How does a small protein grip a surface where a cluster of carboxylates lies beside exposed hydrophobic side chains and a scattering of arginines? Covering such a site strips water from charged groups, and that cost has to be repaid by well-placed partners. This was the problem posed by our target, a PIN domain-containing protein from Burkholderiales. All structures and effects here came from computational prediction, not from measurement.

The target sequence: MTSPLLRPALCVLDTQVLLDWALFDDPRVRPWAEAIQRGSVRWIYCAAMQVEALRVVHYPALARRFDPQASADKLADCFARWGQCCATPPTQHCLVCADPDDQMFLDLALAQHAANLLSRDRAVLQLARRARPLGLHIGPPESASAPG

The starting minibinder, 63 residues long: MTKKEKFYKKLVELIRDALEYIKENNASPSEQELNLRVLLKVMGLDIEDYKKEVDDDDDDDDD

Computed backbone of the complex, before any changes:
């Protein structure tokens, strides 16, 4: 067991992984959700990620399954209770995502030296090998053990 | 109407709605992917499970 003086590693969640946690209660994300809630890992985000999550609750399929306002309230609560908002990161040229809309996840993870970027997005996952020498694990939640 | 027919009707409706959203909002490839992943998730599906076990899954035993 490590000393309480050690700071927890940081993680970034893409929007789908956040939805899997906050709305769908997906068992594959549960070890990470529990680690975030007990402070074993620190989930970080920036304003643009929050904006995207709150827009997504209006996607037609999601809005039919969950009331959009209720979803927005759950997501806002999740960000407020368990996330740490960081400043908008500068663009990180060492990992360039094929889709510019996803670049923010990589930018934040690299700027803050996060250990994990949890994602299901194909364009993000394609960078996993190139991220490894930079100290960043990119993969879906089930691809890595959540910190103890 | 059977459970299967209700399922496919809902799926077709959700696909139509997602396509309209994508067109109306000029959605980027990432936004299109997220729309579709959310749609499948609402239907109780996950593309990752499908990709990993499609040979052995719901269609037939060991196709």
């Amino acid at each position: 067991m490590t000393s309480p003086l050690l700071r927890p590693a940081l993680c970034v969640l893409d929007t789908q992984v956040l939805l899997d946690w906050a709305l769908f209660d997906d068992p594959r994300v549960r070890p990470w959700a529990e680690a975030i809630q007990r402070g074993s890992v620190r989930w970080i985000y920036c304003a643009a990620m929050q904006v995207e999550a709150l827009r997504v609750v209006h996607y037609p399929a999601l809005a039919r399954r969950f009331d959009p306002q209720a979803s927005a309230d759950k997501l806002a609560d999740c960000f407020a209770r368990w996330g740490q908002c960081c400043a908008t990161p500068p663009t990180q040229h060492c990992l360039v995502c094929a889709d510019p809309d996803d670049q923010m996840f990589l930018d934040l993870a690299l700027a803050q030296h996060a250990a994990n970027l949890l994602s299901r997005d194909r364009a993000v996952l394609q960078l996993a090998r190139r991220a490894r020498p930079l100290g960043l694990h990119i993969g879906p939640p089930e691809s890595a053990s959540a910190p103890g | 109407m059977t459970k299967k027919e209700k399922f496919y009707k809902k799926l077709v409706e959700l696909i139509r709605d997602a396509l309209e959203y994508i067109k109306e909002n000029n959605a980027s490839p990432s936004e299109q992917e997220l729309n579709l992943r959310v749609l499948l998730k609402v239907m109780g599906l996950d593309i990752e499970d499908y990709k990993k076990e499609v040979d052995d899954d719901d269609d037939d035993d060991d196709d």

The binder's first helix lay against the target's Tyr59, Pro60, Ala61 and Arg64. Its second helix ran from the acidic cluster around target Asp102 and Asp121 toward Phe24 and Arg65. Every substitution was made in the binder, and each candidate was compared with the working design, the best one up to that point.

We began with S30R, which was predicted to improve binding. Near the start of the second helix, serine had hydrogen-bonded to the target's Asp102 and Asp121. Arginine formed salt bridges with both, extended to Asp14 and Glu52, and packed against Phe105, while keeping the backbone hydrogen bond to Asp99. A long, positively charged side chain plausibly suited this acidic cluster, even though the binder's Leu34 lost some packing. This became the working design.

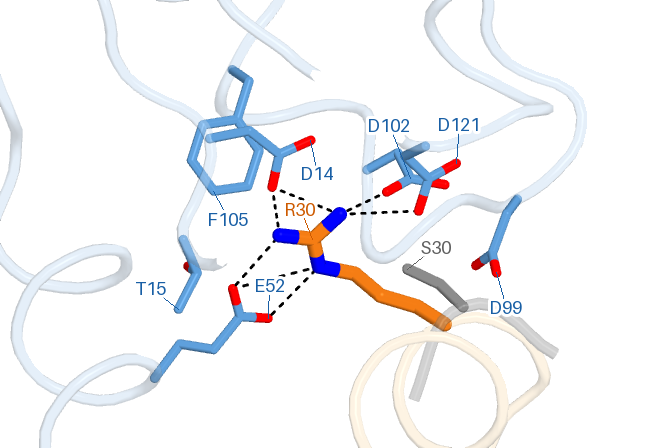
S30R near target Asp14, Glu52, Asp102 and Asp121, with the old side chain gray, the new one orange and target residues blue. Throughout, dashed lines are the polar contacts of just the one model drawn; the text goes by what most predictions agree on, which may be fewer bonds.

Y21F with L34V was strongly disfavored by the calculation. In the first helix, phenylalanine retained tyrosine's contacts with target Tyr59 and Pro60. In the second, valine touched Val56 and Tyr59, whereas leucine had reached Glu52. A shorter, beta-branched residue may have fitted less well, but the missing hydroxyl at 21 could also have mattered.

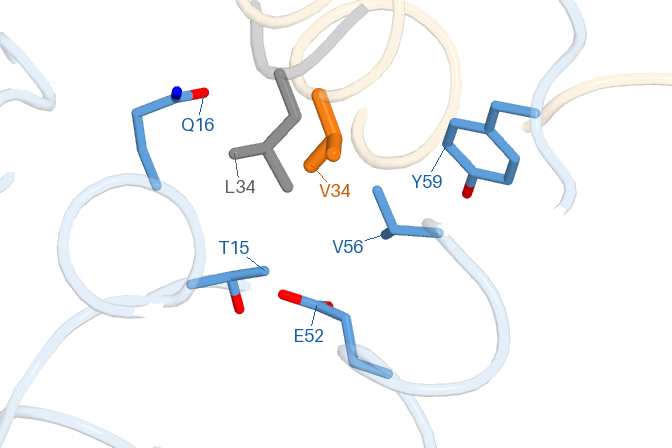
L34V with target Glu52, Val56 and Tyr59.

The pairing of D17V and R30T was predicted to impair binding severely. The binder's Asp17 had formed a salt bridge with target Arg64, and Arg30 had engaged the acidic cluster. Neither replacement carried a charge, a possible cause, but the model could not place the binder reliably, leaving no new contacts to inspect.

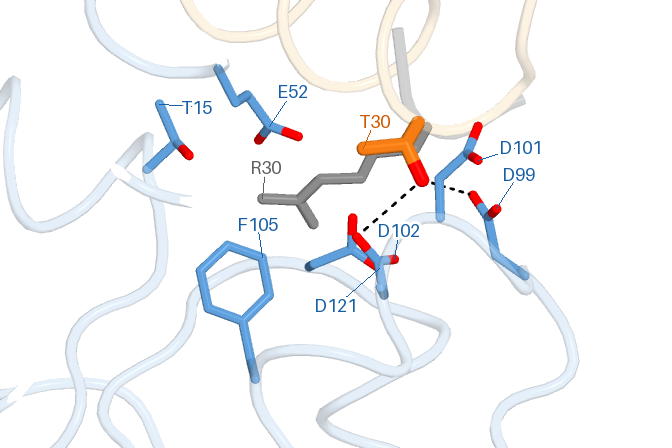
R30T beside target Glu52, Asp102 and Asp121.

Next came R30V and R37F, which together were expected to hurt. Valine merely packed against target Asp101, abandoning arginine's salt bridges. Farther along the second helix, phenylalanine exchanged a hydrogen bond to the target's Arg120 backbone for packing on Gln16, Leu19, Asp20 and Phe24. That new surface may have been too little to offset the loss at 30.

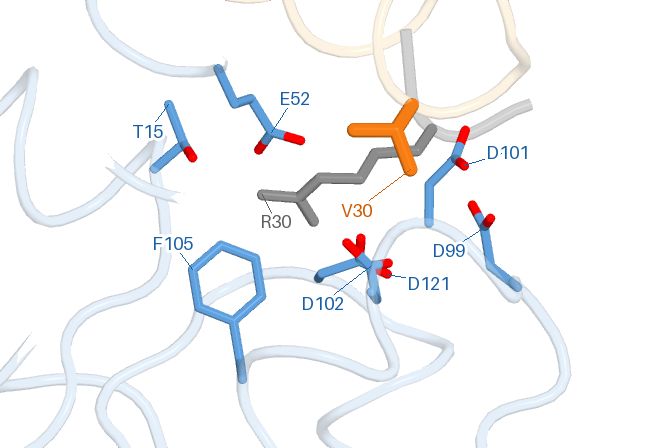
R30V among target Glu52, Asp101 and Asp102.

Combining R30H with N35W was predicted to diminish binding sharply, and no dependable complex emerged. Histidine is shorter than arginine and mostly neutral, so it was unlikely to reproduce the salt bridges. Tryptophan added bulk where the binder's Asn35 had rested on target Tyr59. Either could have been responsible.

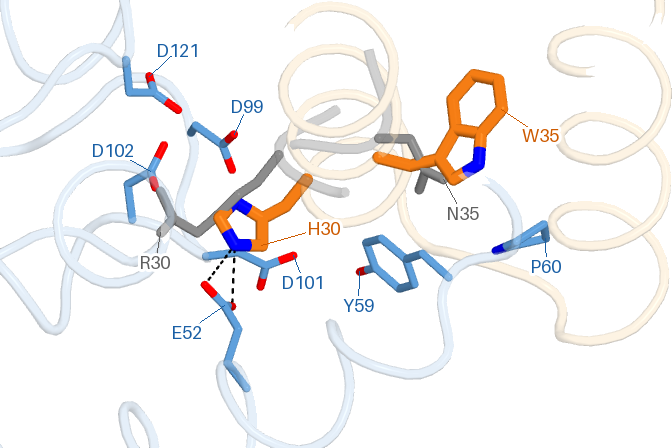
R30H and N35W with target Glu52, Tyr59, Pro60 and Asp102.

R30Y with V42I was predicted to be tolerated. Tyrosine gave up the salt bridges but hydrogen-bonded to target Glu52 and packed against Asp99, Asp101 and Asp102. Isoleucine kept valine's contacts with Phe24, Ala61, Leu62 and Arg65, and the binder's Leu45 gained packing nearby. Reach and hydrogen bonding may therefore partly stand in for charge at 30, although the other substitution could have compensated. The working design stayed unchanged.

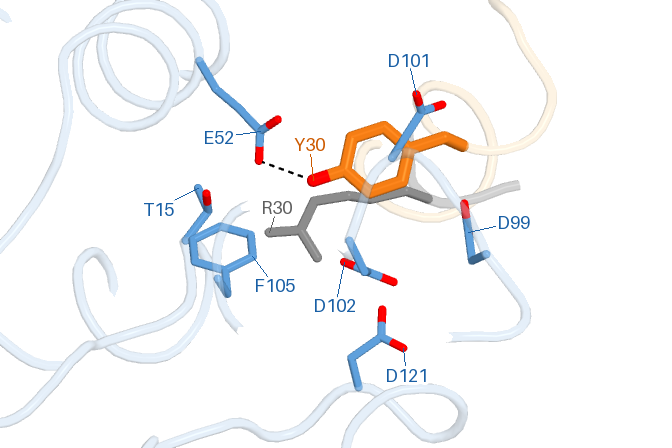
R30Y with target Glu52, Asp99, Asp101 and Asp102.

Then came E33R and D46E, a combination predicted to boost binding. One turn beyond Arg30, the binder's Glu33 had sat uncomfortably close to target Asp121. Arginine replaced that repulsion with salt bridges to Asp121 and Asp102. Glutamate at 46 preserved the existing bridge to target Arg28. The charge reversal seemed the likelier contributor, though it was not tested alone, and both substitutions were carried forward.

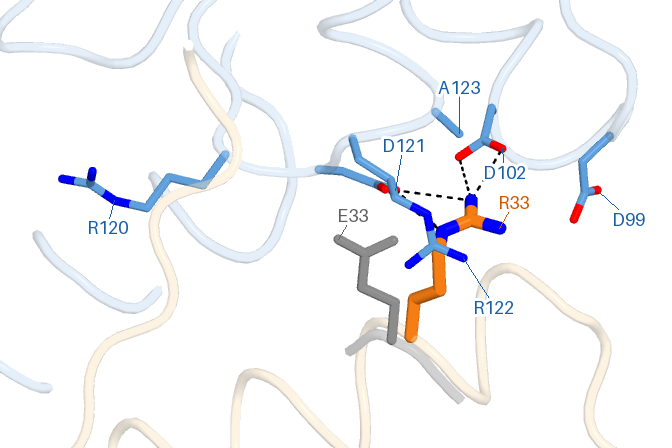
E33R beside target Asp102 and Asp121.

On its own, N35W was predicted to be highly damaging. The indole spread beyond asparagine's partner, target Tyr59, onto Pro60 and Ala61. Meanwhile, binder Arg30 lost packing on target Glu52, and binder Val42 lost Ala61. The large ring probably disturbed the seating of the whole helix, so extra local contact came at a price.

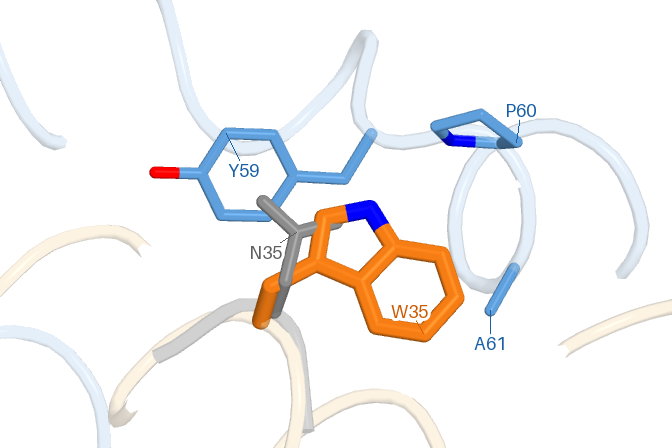
N35W against target Tyr59, Pro60 and Ala61.

For L34K with K41Y, the calculation predicted much weaker binding. Lysine at 34 paired with target Glu52 but gave up leucine's packing on Thr15, Gln16 and Val56. Tyrosine at 41 hydrogen-bonded to Asp20, replacing salt bridges to Asp20 and Asp26. The binder shifted, and its Arg30 lost the bridge to target Asp14. New ion pairs formed elsewhere, but apparently could not make up for the original fit.

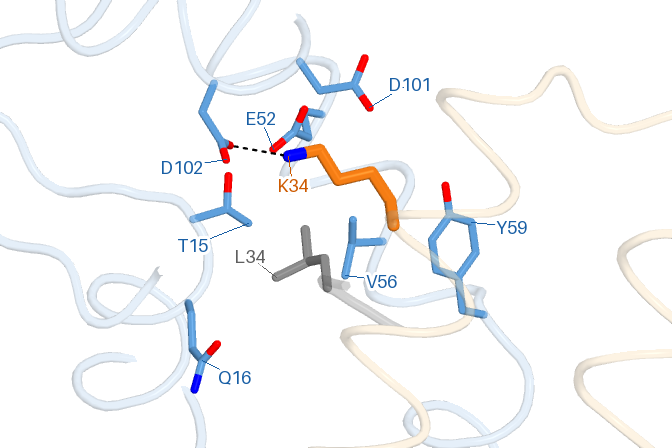
L34K with target Thr15, Gln16, Glu52 and Val56.

Y21K together with R30T was expected to hurt considerably. These substitutions removed the ring that lay on target Tyr59 and Pro60, along with the arginine in the acidic cluster. The model found no trustworthy binding arrangement, as with the earlier candidate containing Thr30. That cast suspicion on threonine without isolating it.

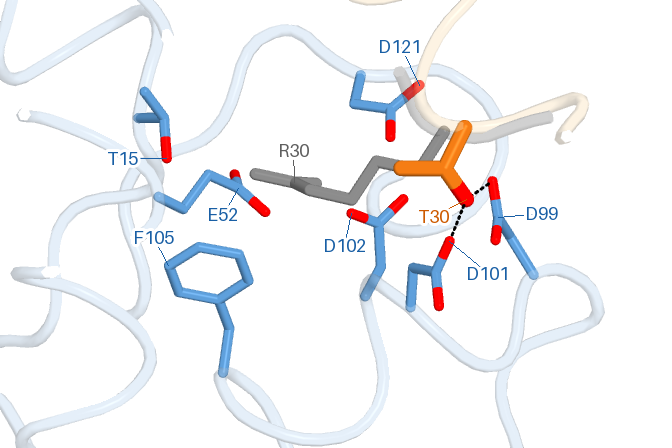
R30T near target Asp99, Asp102 and Asp121.

R33K and R37K left predicted binding essentially unchanged. Lysine at 33 maintained the bridges to target Asp102 and Asp121 and added Asp99. Lysine at 37 traded contacts with Gln16 and Arg120 for a bridge to Asp121, while binder Arg30 lost target Asp14. Either cation seemed serviceable at 33, and the working design kept its arginines.

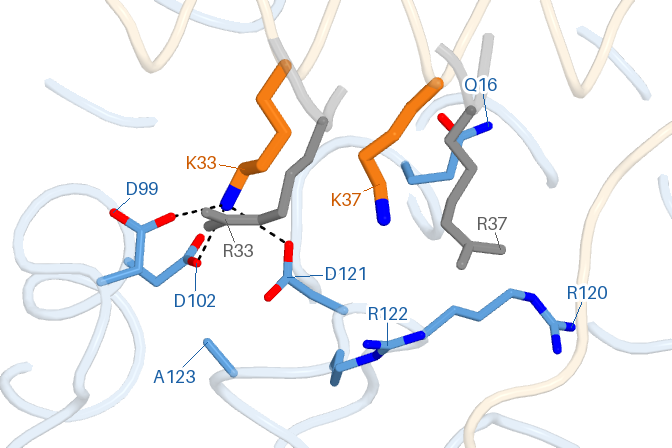
R33K and R37K with target Asp99, Asp102, Arg120 and Asp121.

The calculation heavily disfavored V38L with V42W, both in the second helix. Leucine extended valine's contact with target Leu62 to Leu19, Phe24 and Tyr59. Tryptophan, however, only grazed Ala61, where Val42 had nestled among Phe24, Ala61 and Arg65. The hydrophobic patch may have lacked room for this much added bulk.

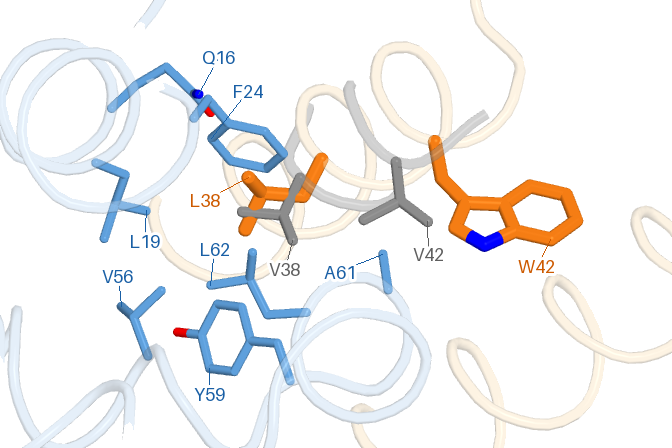
V38L and V42W with target Leu19, Phe24, Ala61 and Leu62.

Y21E, tested alone, was predicted to impair binding. Glutamate still touched target Pro60 but no longer Tyr59. The binder's Glu13 also lost its bridge to Arg64, and its Glu31 lost a hydrogen bond to Tyr59. A flexible carboxylate was presumably a poor substitute for a broad tyrosine side chain against these target rings.

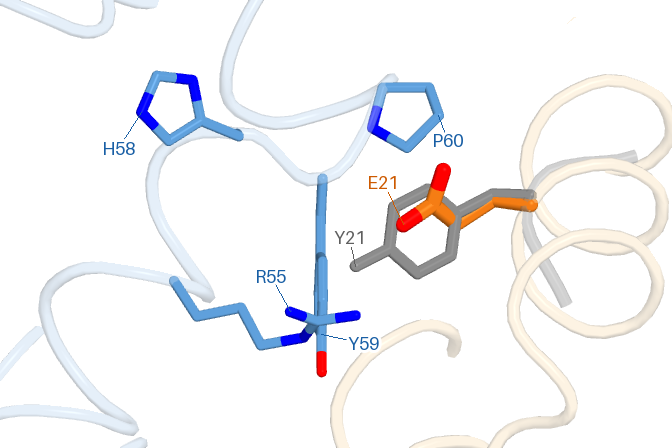
Y21E beside target Tyr59 and Pro60.

A27M with R37Y was predicted to be advantageous. In the loop between the helices, alanine had made no consistent contact, while methionine reached target Tyr59. Tyrosine at 37 kept packing on Gln16 and Arg120, and exchanged the hydrogen bond to Arg120's backbone for one to Asp20. Farther away, binder Leu45 settled against target Phe24 and Arg65, and binder Glu46 switched from Arg28 to Arg65. The added packing may have outweighed some other contacts lost at Tyr59, but neither substitution could be credited separately. Both entered the working design.

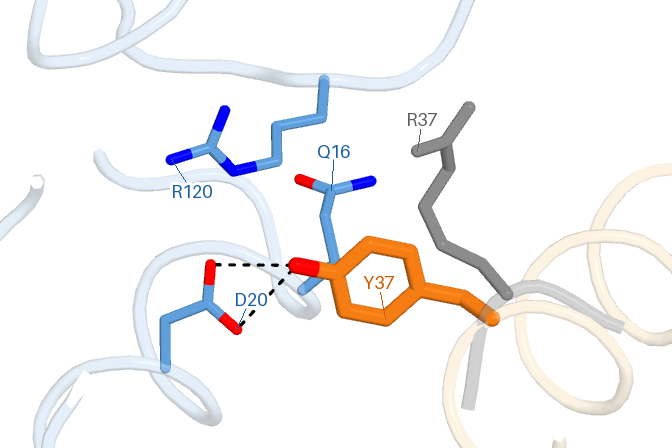
R37Y with target Gln16, Asp20 and Arg120.

M27F and E31D, taken together, were expected to hurt. Phenylalanine failed to hold methionine's contact with target Tyr59. Aspartate kept the salt bridge to Arg55 and gained a hydrogen bond to Tyr59, but lay close to the target's negatively charged Glu52. Lost packing, repulsion or both could have accounted for the result.

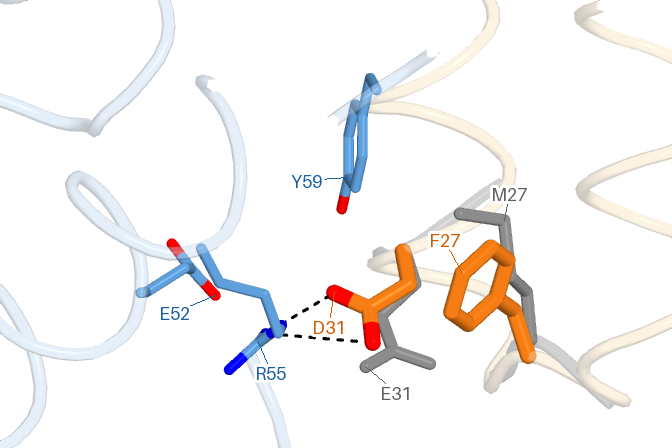
E31D and M27F near target Glu52, Arg55 and Tyr59.

L45A with D61A was predicted to be about neutral. Leucine had packed on target Phe24, Arg65 and Phe66, whereas alanine only brushed Arg65. Position 61, in the binder's acidic tail, had no stable contact before or after. The contacts did not explain why that lost packing cost so little, and the working design was retained.

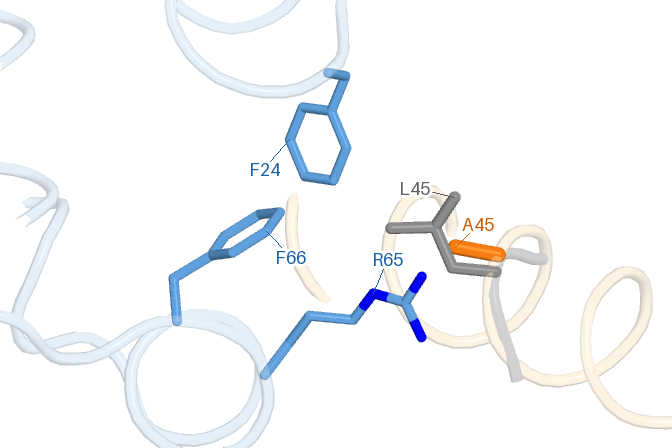
L45A with target Phe24, Arg65 and Phe66.

E31M with E46N was predicted to diminish binding. The glutamates had formed salt bridges with target Arg55 and Arg65, respectively. Methionine only skimmed Arg55 and Tyr59, and asparagine scarcely reached Arg28. The binder's Asp17 bridge and some Leu45 packing also disappeared. Neutral side chains apparently could not replace the acidic partners of those arginines.

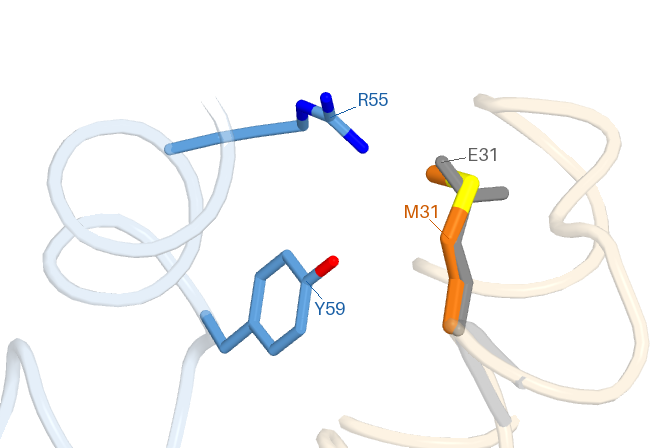
E31M beside target Arg55 and Tyr59.

The best design overall therefore carried A27M, S30R, E33R, R37Y and D46E. It was predicted to bind far better than the starting design, with a confidently modelled interface.

Its sequence: MTKKEKFYKKLVELIRDALEYIKENNMSPREQRLNLYVLLKVMGLEIEDYKKEVDDDDDDDDD

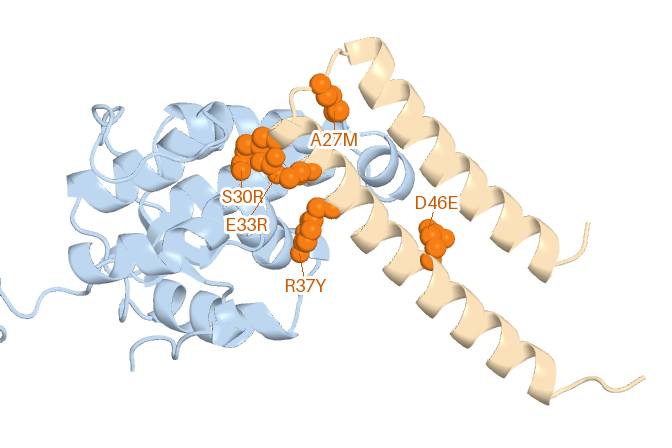
The final complex, with the target pale blue, the binder pale orange and side chains that differ from the start as orange spheres.

So what did this target want? The predictions favored long cations facing its acidic cluster: arginine at binder position 30, the only gain traced to a single substitution, and arginine or lysine at 33. Tyrosine at 30 was tolerated in one pairing, while candidates with threonine, valine or histidine there fared worse. The favored design also matched the target's arginines with acids, placing binder Glu31 at Arg55, Glu13 and Asp17 at Arg64, and Glu46 at Arg65, while its Lys41 met target Asp20 and Asp26.

Between these charges, the predictions favored a close fit: binder Tyr21 and Met27 against target Tyr59, Tyr37 beside target Asp20, leucine at 34, and modest aliphatic side chains at 38 and 42. Leu45 appeared dispensable. The clearest things to avoid were tryptophan at 35 and glutamate at 21, each disfavored alone. Paired substitutions also argued, less directly, against acids facing the target's carboxylates and against extra bulk on the patch around its Phe24 and Leu62.